The target, a Fido domain-containing protein: MVSDNIVMKIHKQYLTETNEQILLRHKKRTGEPVYIGIIQKNMDEVLTMINNVGNSGNKEQDLLEITAHILGVITLKQPFLDGNRRTGIIAAGKFLRDNGYDLDIDPEEENSELRSMLRRTKNRMLTLNQEVMGQLSFYISKRMKEHEPRR

The starting design, a 92-residue helical minibinder: MSIKEIKEEARKDLEKELKKAQNPKLKEALEEFLKLHDEADEKGFADILIEAAEKFLEENKDDKDLSQSAIVLLAMQGHYRDKVREELAKQQ

Here is the predicted structure of the unmutated complex.
Amino acid sequence: MVSDNIVMKIHKQYLTETNEQILLRHKKRTGEPVYIGIIQKNMDEVLTMINNVGNSGNKEQDLLEITAHILGVITLKQPFLDGNRRTGIIAAGKFLRDNGYDLDIDPEEENSELRSMLRRTKNRMLTLNQEVMGQLSFYISKRMKEHEPRR
Amino acid sequence: MSIKEIKEEARKDLEKELKKAQNPKLKEALEEFLKLHDEADEKGFADILIEAAEKFLEENKDDKDLSQSAIVLLAMQGHYRDKVREELAKQQ
């Protein structure tokens, strides 16, 4: 029996809409051309890898694992022509918020520890590297917290 | 941040994981990790705990819950090993 404590699967549209919003906002802000599009084979692999994790039955642990995969797998597989890193960060934040958590990561921060970890993922792997995924998970765990609604 | 403060911060992260742990095997492992941490000197504690977490991972590789926890613990100790090494380099 599969645990159902995670609210939803990550759909292609969830990622593509996020990417389009990021790139169109960048174009509006800078006037520079942007390249919106996907590499379908890579997107299929991303969706498969993300949707095959987070099945332990412990909500916080499952959310952490899925969030780390959103960041790591999009970076690894590069499903978008542009904006893969920012899309991963923003999609991870949306996913966590949809599940009652906030993610304290600045998607525009340069020269960050996160950016370095994601660069290692991109540069070294045909498959996810366990060490880098552990590093991403620890990084996220320090910045992931339950959303506390206030009036 | 001093080496002593780095070791103290690492201990706090281990304590947080112990408080959150629900699996008895994980609780037992984290209690042992805290003991090893407290017995180790401030320059080598993370290297000792990396070895312990690697052993825990290998022993529990077929348990997805425990192996995922072990991977996060390895990353935690690697982070503090790197912080200690960085601080020691500054003192040269």

The site is mostly helical. One part of it holds target E60, Q61 and E65, next to a loop carrying N55, S56 and N58. Another runs from target Q130 past G134 and F138 to K142. Binder helix 4 lies along this surface, while helix 1 supplies salt bridges. All binding effects here are estimated from computed structures, and none has been tested in the lab. Each step makes a mutation in the working design, meaning the best binder so far.

## Step 1: K64L

K64L replaces a helix 4 lysine that only grazes target N52 and Q61. My guess from the modelling is that it weakens binding. The variant has no reliable docked arrangement, so contacts cannot explain the loss. Leucine may be a poor fit for a position at the polar edge of the site. K64 stays.

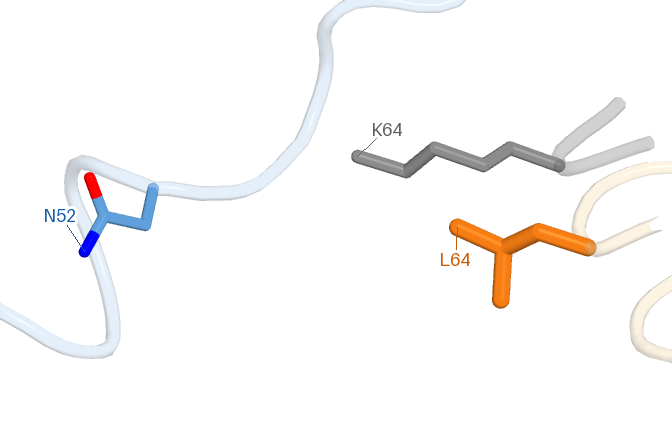
K64L beside target N52, with the old side chain in gray, the new one in orange and the target in blue. Each close-up shows one of several predicted models, with close polar atoms joined by dashes; only those that persist from model to model count as bonds in the text.

## Step 2: I71N

Binder I71, on helix 4, rests against target Q130, and I71N makes it polar. Predicted affinity afterward stands level with that of the working design, so I71 stays. Asparagine still meets target Q130. Elsewhere, binder Q68 gains a hydrogen bond to target S137, while binder D65 comes near the like charge of target E65, and these effects may offset each other.

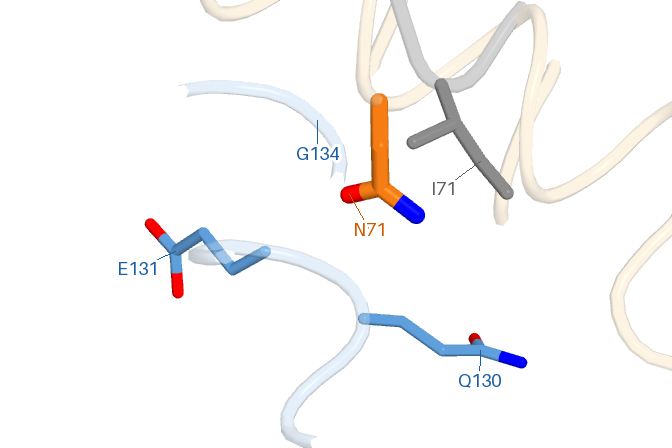
I71N with target Q130, E131 and G134.

## Step 3: I71V

I71V trims a carbon from the same isoleucine against target Q130. With this mutation, the binder's predicted affinity is preserved. Valine keeps the contact, which suggests that the extra carbon contributes little. The working design is unchanged.

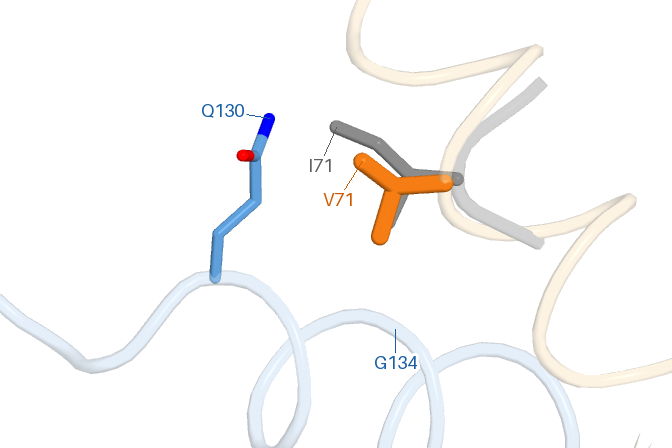
I71V beside target Q130 and G134.

## Step 4: I71S

I71S puts a small hydroxyl side chain where isoleucine meets target Q130. I expect it to leave binding about the same, and it is not kept. Serine still touches target Q130. Binder S67 and Y80 gain hydrogen bonds to target Q130 and K142 respectively, while binder A75 loses contact with target G134. Position 71 apparently has no need for hydrophobic bulk.

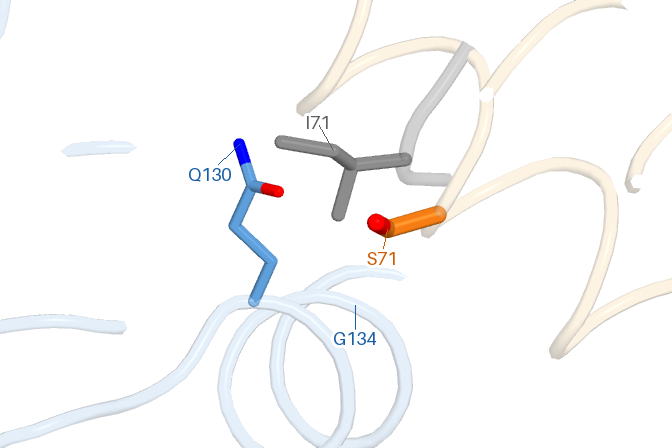
I71S near target Q130 and G134.

## Step 5: Y80F

Y80F removes the hydroxyl from a helix 4 tyrosine in marginal contact with target F138 and K142. Computed affinity stands below that of the working design, so Y80 stays. The variant cannot be placed on the target with confidence. The hydrogen bond to target K142 in step 4 hints at a role for the hydroxyl, though that evidence comes from a different variant.

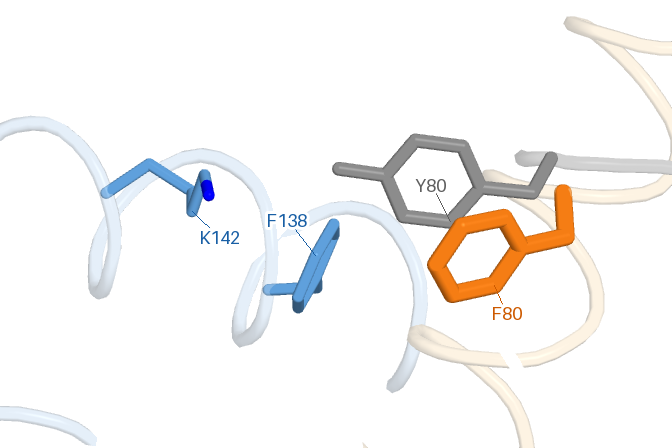
Y80F with target F138 and K142.

## Step 6: D13L

Binder D13, on helix 1, forms a salt bridge with target K142. Where D13L is made, predicted affinity slips, and the mutation is dropped. No dependable complex emerges. Leucine cannot pair with a lysine's positive charge, so losing the bridge is the likely cause.

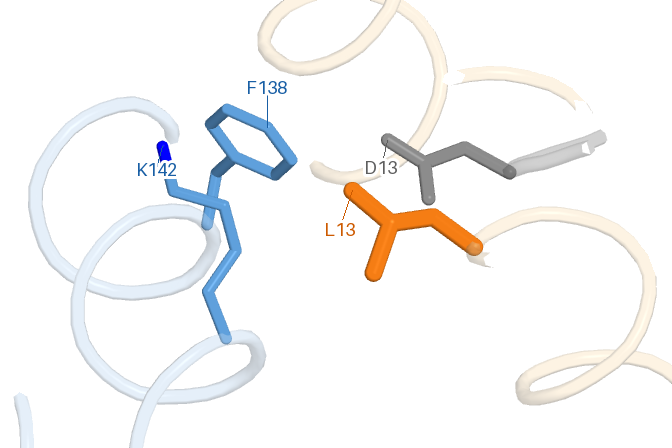
D13L beside target F138 and K142.

## Step 7: H79F

H79F changes a helix 4 histidine that lies against target F138. My guess, going by the prediction, is that it weakens binding, so H79 stays. The new ring's contacts are uncertain because the docking is unresolved. Phenylalanine remains aromatic but lacks histidine's hydrogen-bonding nitrogens, which may matter with target E113 nearby.

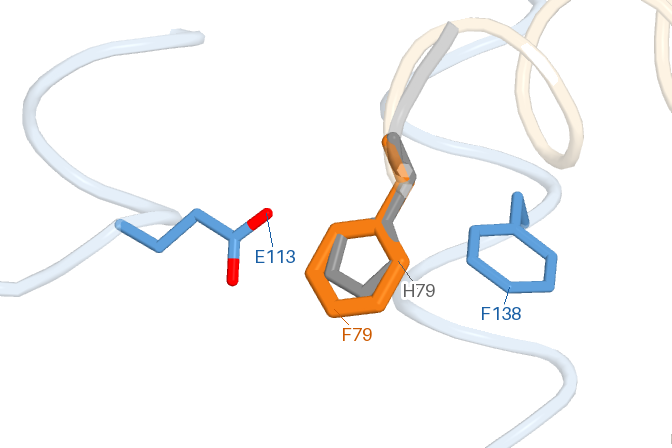
H79F laid onto the earlier design's pose, with target E113 and F138.

## Step 8: Y80V

Y80V removes the whole ring from the tyrosine that skims target F138 and K142. Modelled affinity falls below that of the working design, again without a trustworthy bound structure. Both replacements at this position lack the hydroxyl, a possible shared cause, and valine's branching also tends to suit helices poorly. Y80 is retained.

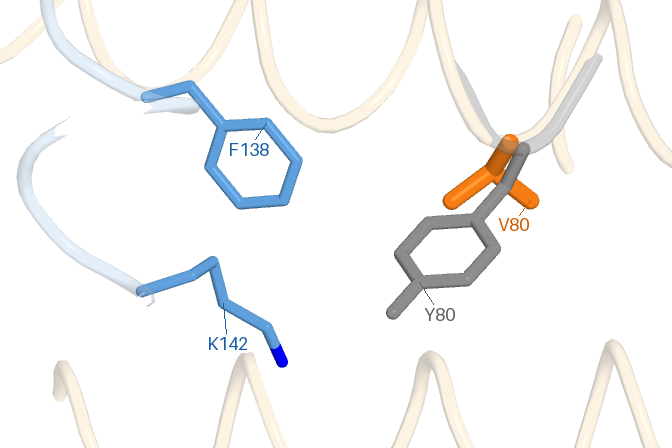
Y80V near target F138 and K142.

## Step 9: K20R

Binder K20, on helix 1, makes a salt bridge with target E60, and K20R keeps the positive charge. With it, the binder's predicted affinity climbs. Arginine holds the bridge and also presses against target E60, while binder Q22 settles against target N58. Its longer reach and broad guanidinium group probably fit the carboxylate better. K20R joins the working design.

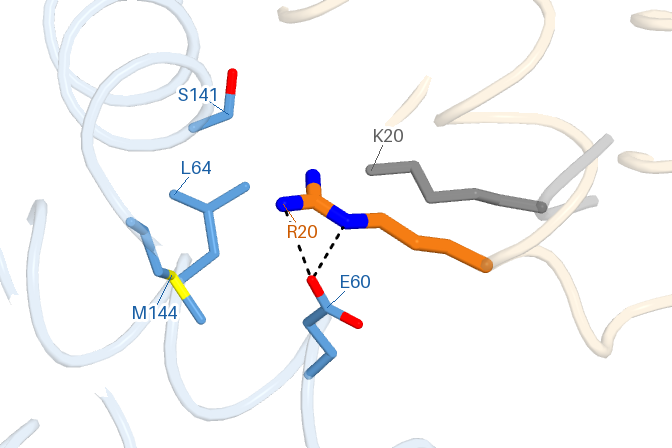
K20R with target E60, L64, S141 and M144.

## Step 10: D13N

D13N swaps the aspartate paired with target K142 for a neutral amide of nearly the same shape. I expect it to weaken binding greatly, so D13 stays. The modelling finds no convincing placement for this variant. Since both leucine and asparagine lose ground here, the negative charge itself seems to be what counts.

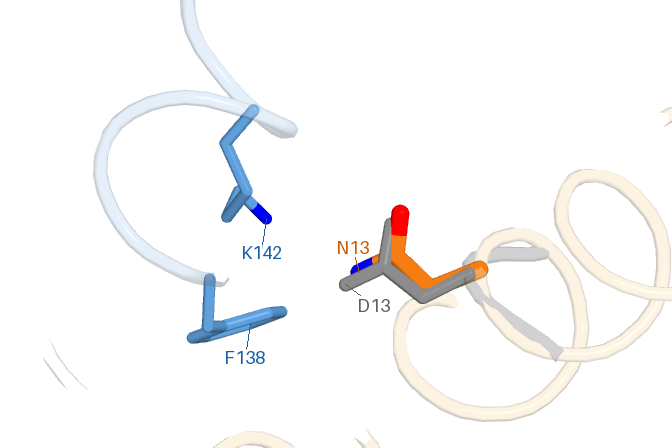
D13N laid onto the earlier design's pose, with target F138 and K142.

## Step 11: I71Q

I71Q offers a longer polar side chain in place of the isoleucine against target Q130. Predicted affinity afterward stands above that of the working design, and the mutation is carried forward with K20R.

Glutamine touches both Q130 and E131 on the target. Binder S67 gains a hydrogen bond to target Q130, binder K64 gains a backbone hydrogen bond with the same residue, and binder R20 now leans on target Q61. In exchange, binder D65, V72 and A75 lose packing against target S56, F138 and G134 respectively. Asparagine, valine and serine make little difference, so the benefit plausibly needs length as well as polarity, though those comparisons lack K20R.

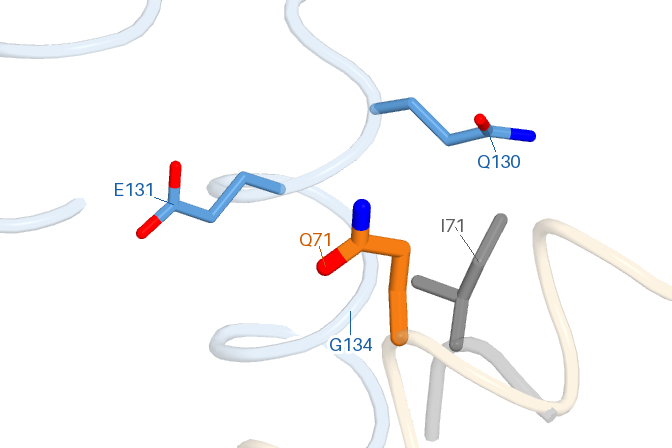
I71Q among target Q130, E131 and G134.

## Step 12: S67T

S67T adds a methyl group to the helix 4 serine now hydrogen-bonded to target Q130. Where it is made, computed affinity is preserved. Threonine keeps the bond, and binder D13 draws against target K142. However, binder K64 and Q68 lose their hydrogen bonds to target Q130, and binder R20 loses packing with target Q61. The trade appears roughly even, and S67 stays.

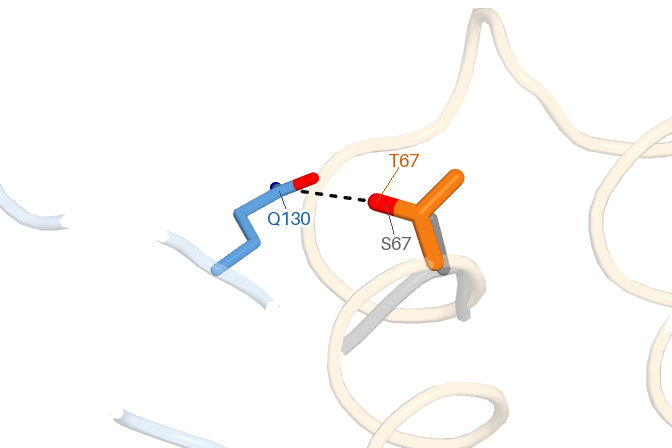
S67T beside target Q130.

## Step 13: R20Q

R20Q neutralizes the arginine that lies against target E60 and Q61, with a salt bridge to the former and a hydrogen bond to the latter. My reading of the prediction is that it weakens binding sharply. Glutamine hardly reaches either partner. Binder Q22 also loses packing against target N58, and binder K64 and S67 lose their bonds to target Q130. A long, positive side chain here seems to steady the wider interface, and R20 stays.

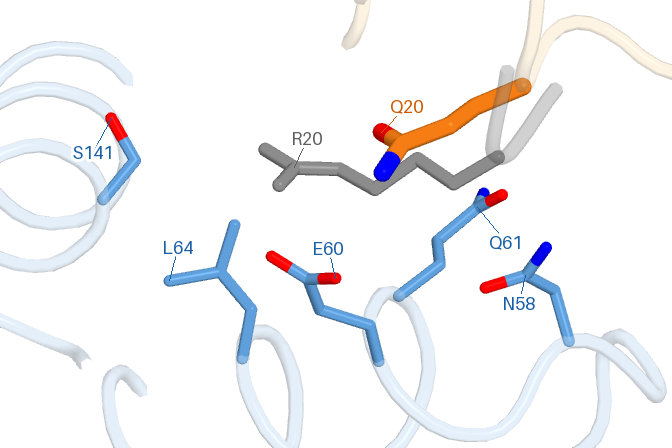
R20Q with target N58, E60, Q61, L64 and S141.

## Step 14: M76A

M76A shortens a helix 4 methionine that sits against target F138. Predicted affinity stands below that of the working design, so M76 is kept. Alanine still contacts the ring, but a methyl group presumably buries less of it than methionine's long, flexible side chain does.

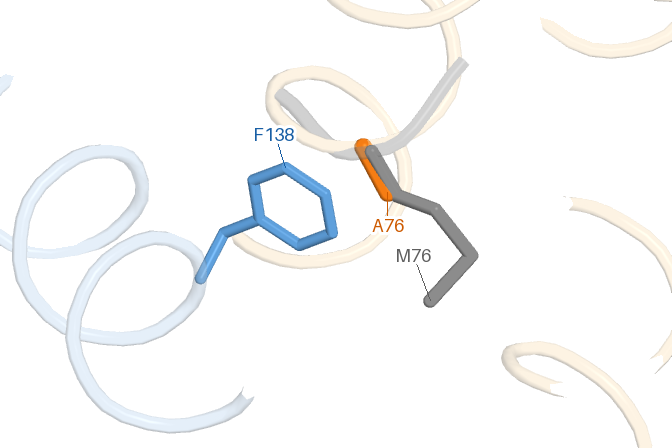
M76A next to target F138.

## Step 15: A75G

A75G removes the helix 4 methyl group that touches target Q135. With this mutation, modelled affinity climbs, and it enters the working design.

Glycine itself only brushes target E131, G134, Q135 and F138, but the binder shifts on the target. Binder D13, K64 and Q68 gain packing against target F138, N55 and E65 respectively. Binder E9 loses its salt bridge to target K142, and binder R20 loses packing with target E60 and Q61. Glycine usually costs helix stability, so my inference is that removing the methyl lets the helix find a better seat that outweighs this cost.

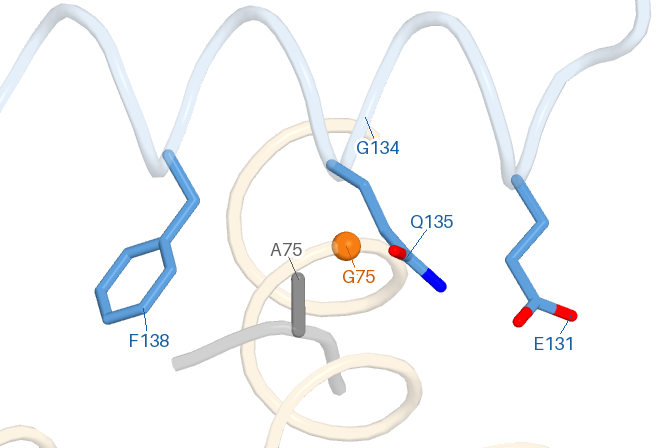
A75G among target E131, G134, Q135 and F138.

## Step 16: D65Y

Binder D65, on helix 4, makes only glancing contact with target S56 and Q61, and D65Y gives it a large aromatic ring. My guess from the model is that this strengthens binding. Tyrosine lies against target N58 and Q61, although binder Q71 loses contact with target M133. The ring probably covers surface that aspartate cannot reach, and removing a negative charge near target E65 may also help. D65Y is carried forward.

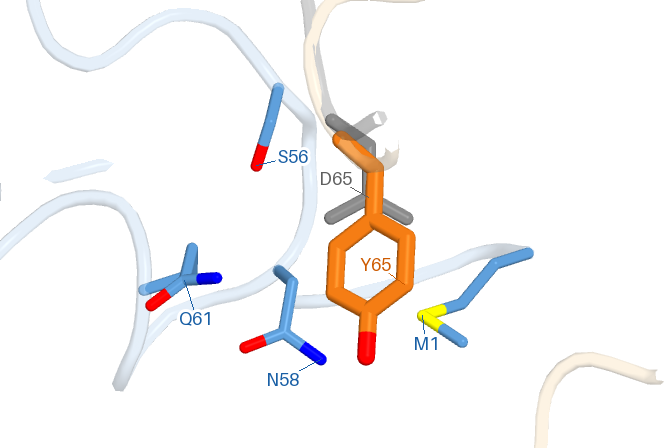
D65Y with target M1, S56, N58 and Q61.

## Step 17: V72F

V72F enlarges a helix 4 valine that is back in contact with target F138 in the working design. Predicted affinity afterward stands level with that design's. Phenylalanine spreads across target S137, F138 and S141, but binder D82 loses its hydrogen bond to target Q135. That loss may cancel the extra packing, and V72 stays.

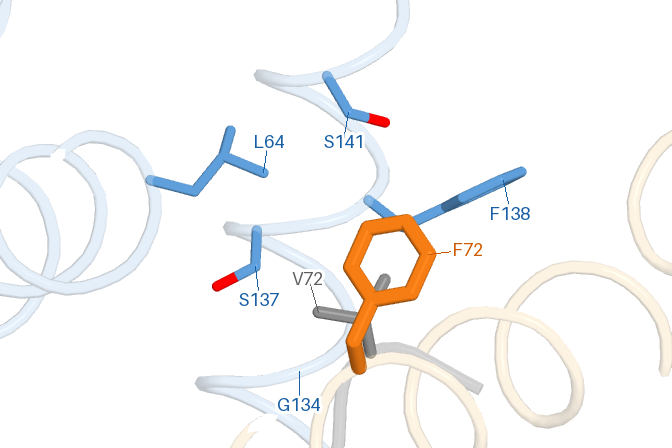
V72F with target L64, G134, S137, F138 and S141.

## Step 18: L74Y

L74Y replaces a helix 4 leucine resting against target Q130 and E131. Where it is made, the binder's predicted affinity slips. Tyrosine touches the same residues, but binder Q71 loses its hydrogen bond to the backbone of target Q130. The larger ring may disturb that neighboring interaction without adding a partner of its own. L74 stays.

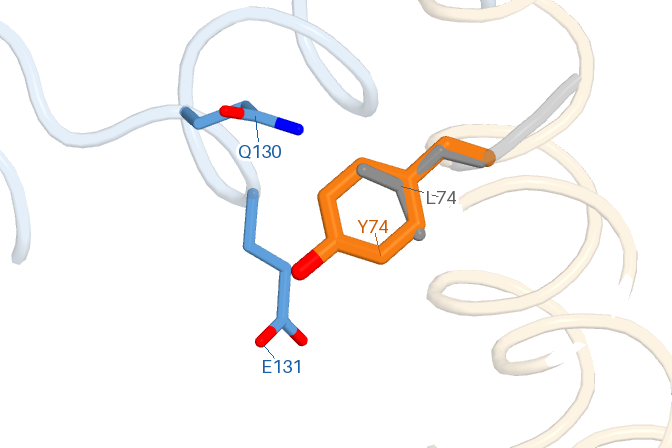
L74Y beside target Q130 and E131.

## The resulting design

The best design overall carries K20R/D65Y/I71Q/A75G. It is predicted to bind far better than the starting design, and its interface is modelled with confidence.

Its sequence: MSIKEIKEEARKDLEKELKRAQNPKLKEALEEFLKLHDEADEKGFADILIEAAEKFLEENKDDKYLSQSAQVLLGMQGHYRDKVREELAKQQ

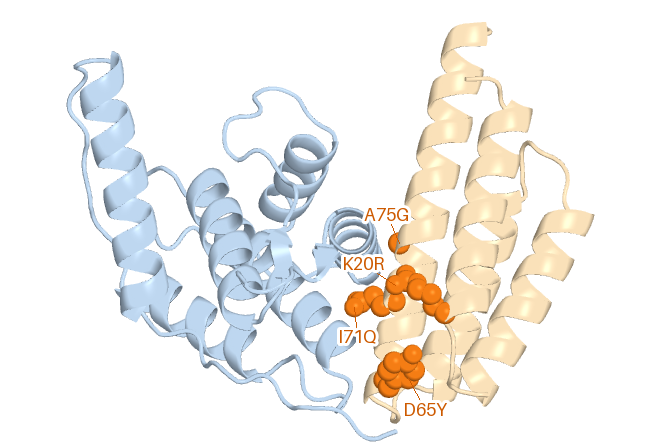
The whole final complex, with the target in pale blue, the binder in pale orange and the side chains that differ from the start as orange spheres.

## What the predictions favor

On helix 1, the predictions favor complementary charges: an aspartate at binder position 13 for target K142, and a positive residue at 20, preferably arginine, for target E60. Replacing either with a neutral amide gives the largest predicted losses.

On helix 4, binder V72, M76 and H79 gather around target F138. Position 72 accepts valine or phenylalanine, 76 prefers methionine's bulk to alanine, and 79 favors histidine, which also hydrogen-bonds to target E113 in the final model. Glycine is preferred to alanine at 75, apparently because it changes how the helix sits.

Around that patch, binder position 71 tolerates several side chains but does best with glutamine, which reaches the backbone of target Q130. Binder L74 lies alongside, against target Q130 and E131. Toward the target loop, tyrosine at binder position 65 covers target N58 and Q61, and binder K64 meets target N55 and S56. The final model also pairs binder Q68 and S69 with target Q61, binder R81 with target E131, and binder D82 with target Q135, though no step tests those positions.

The predictions argue against neutralizing the helix 1 salt bridges at 13 and 20, shrinking M76 or putting tyrosine at 74. They also disfavor trading binder K64, H79 or Y80 for purely hydrophobic side chains, even where the existing contact looks slight.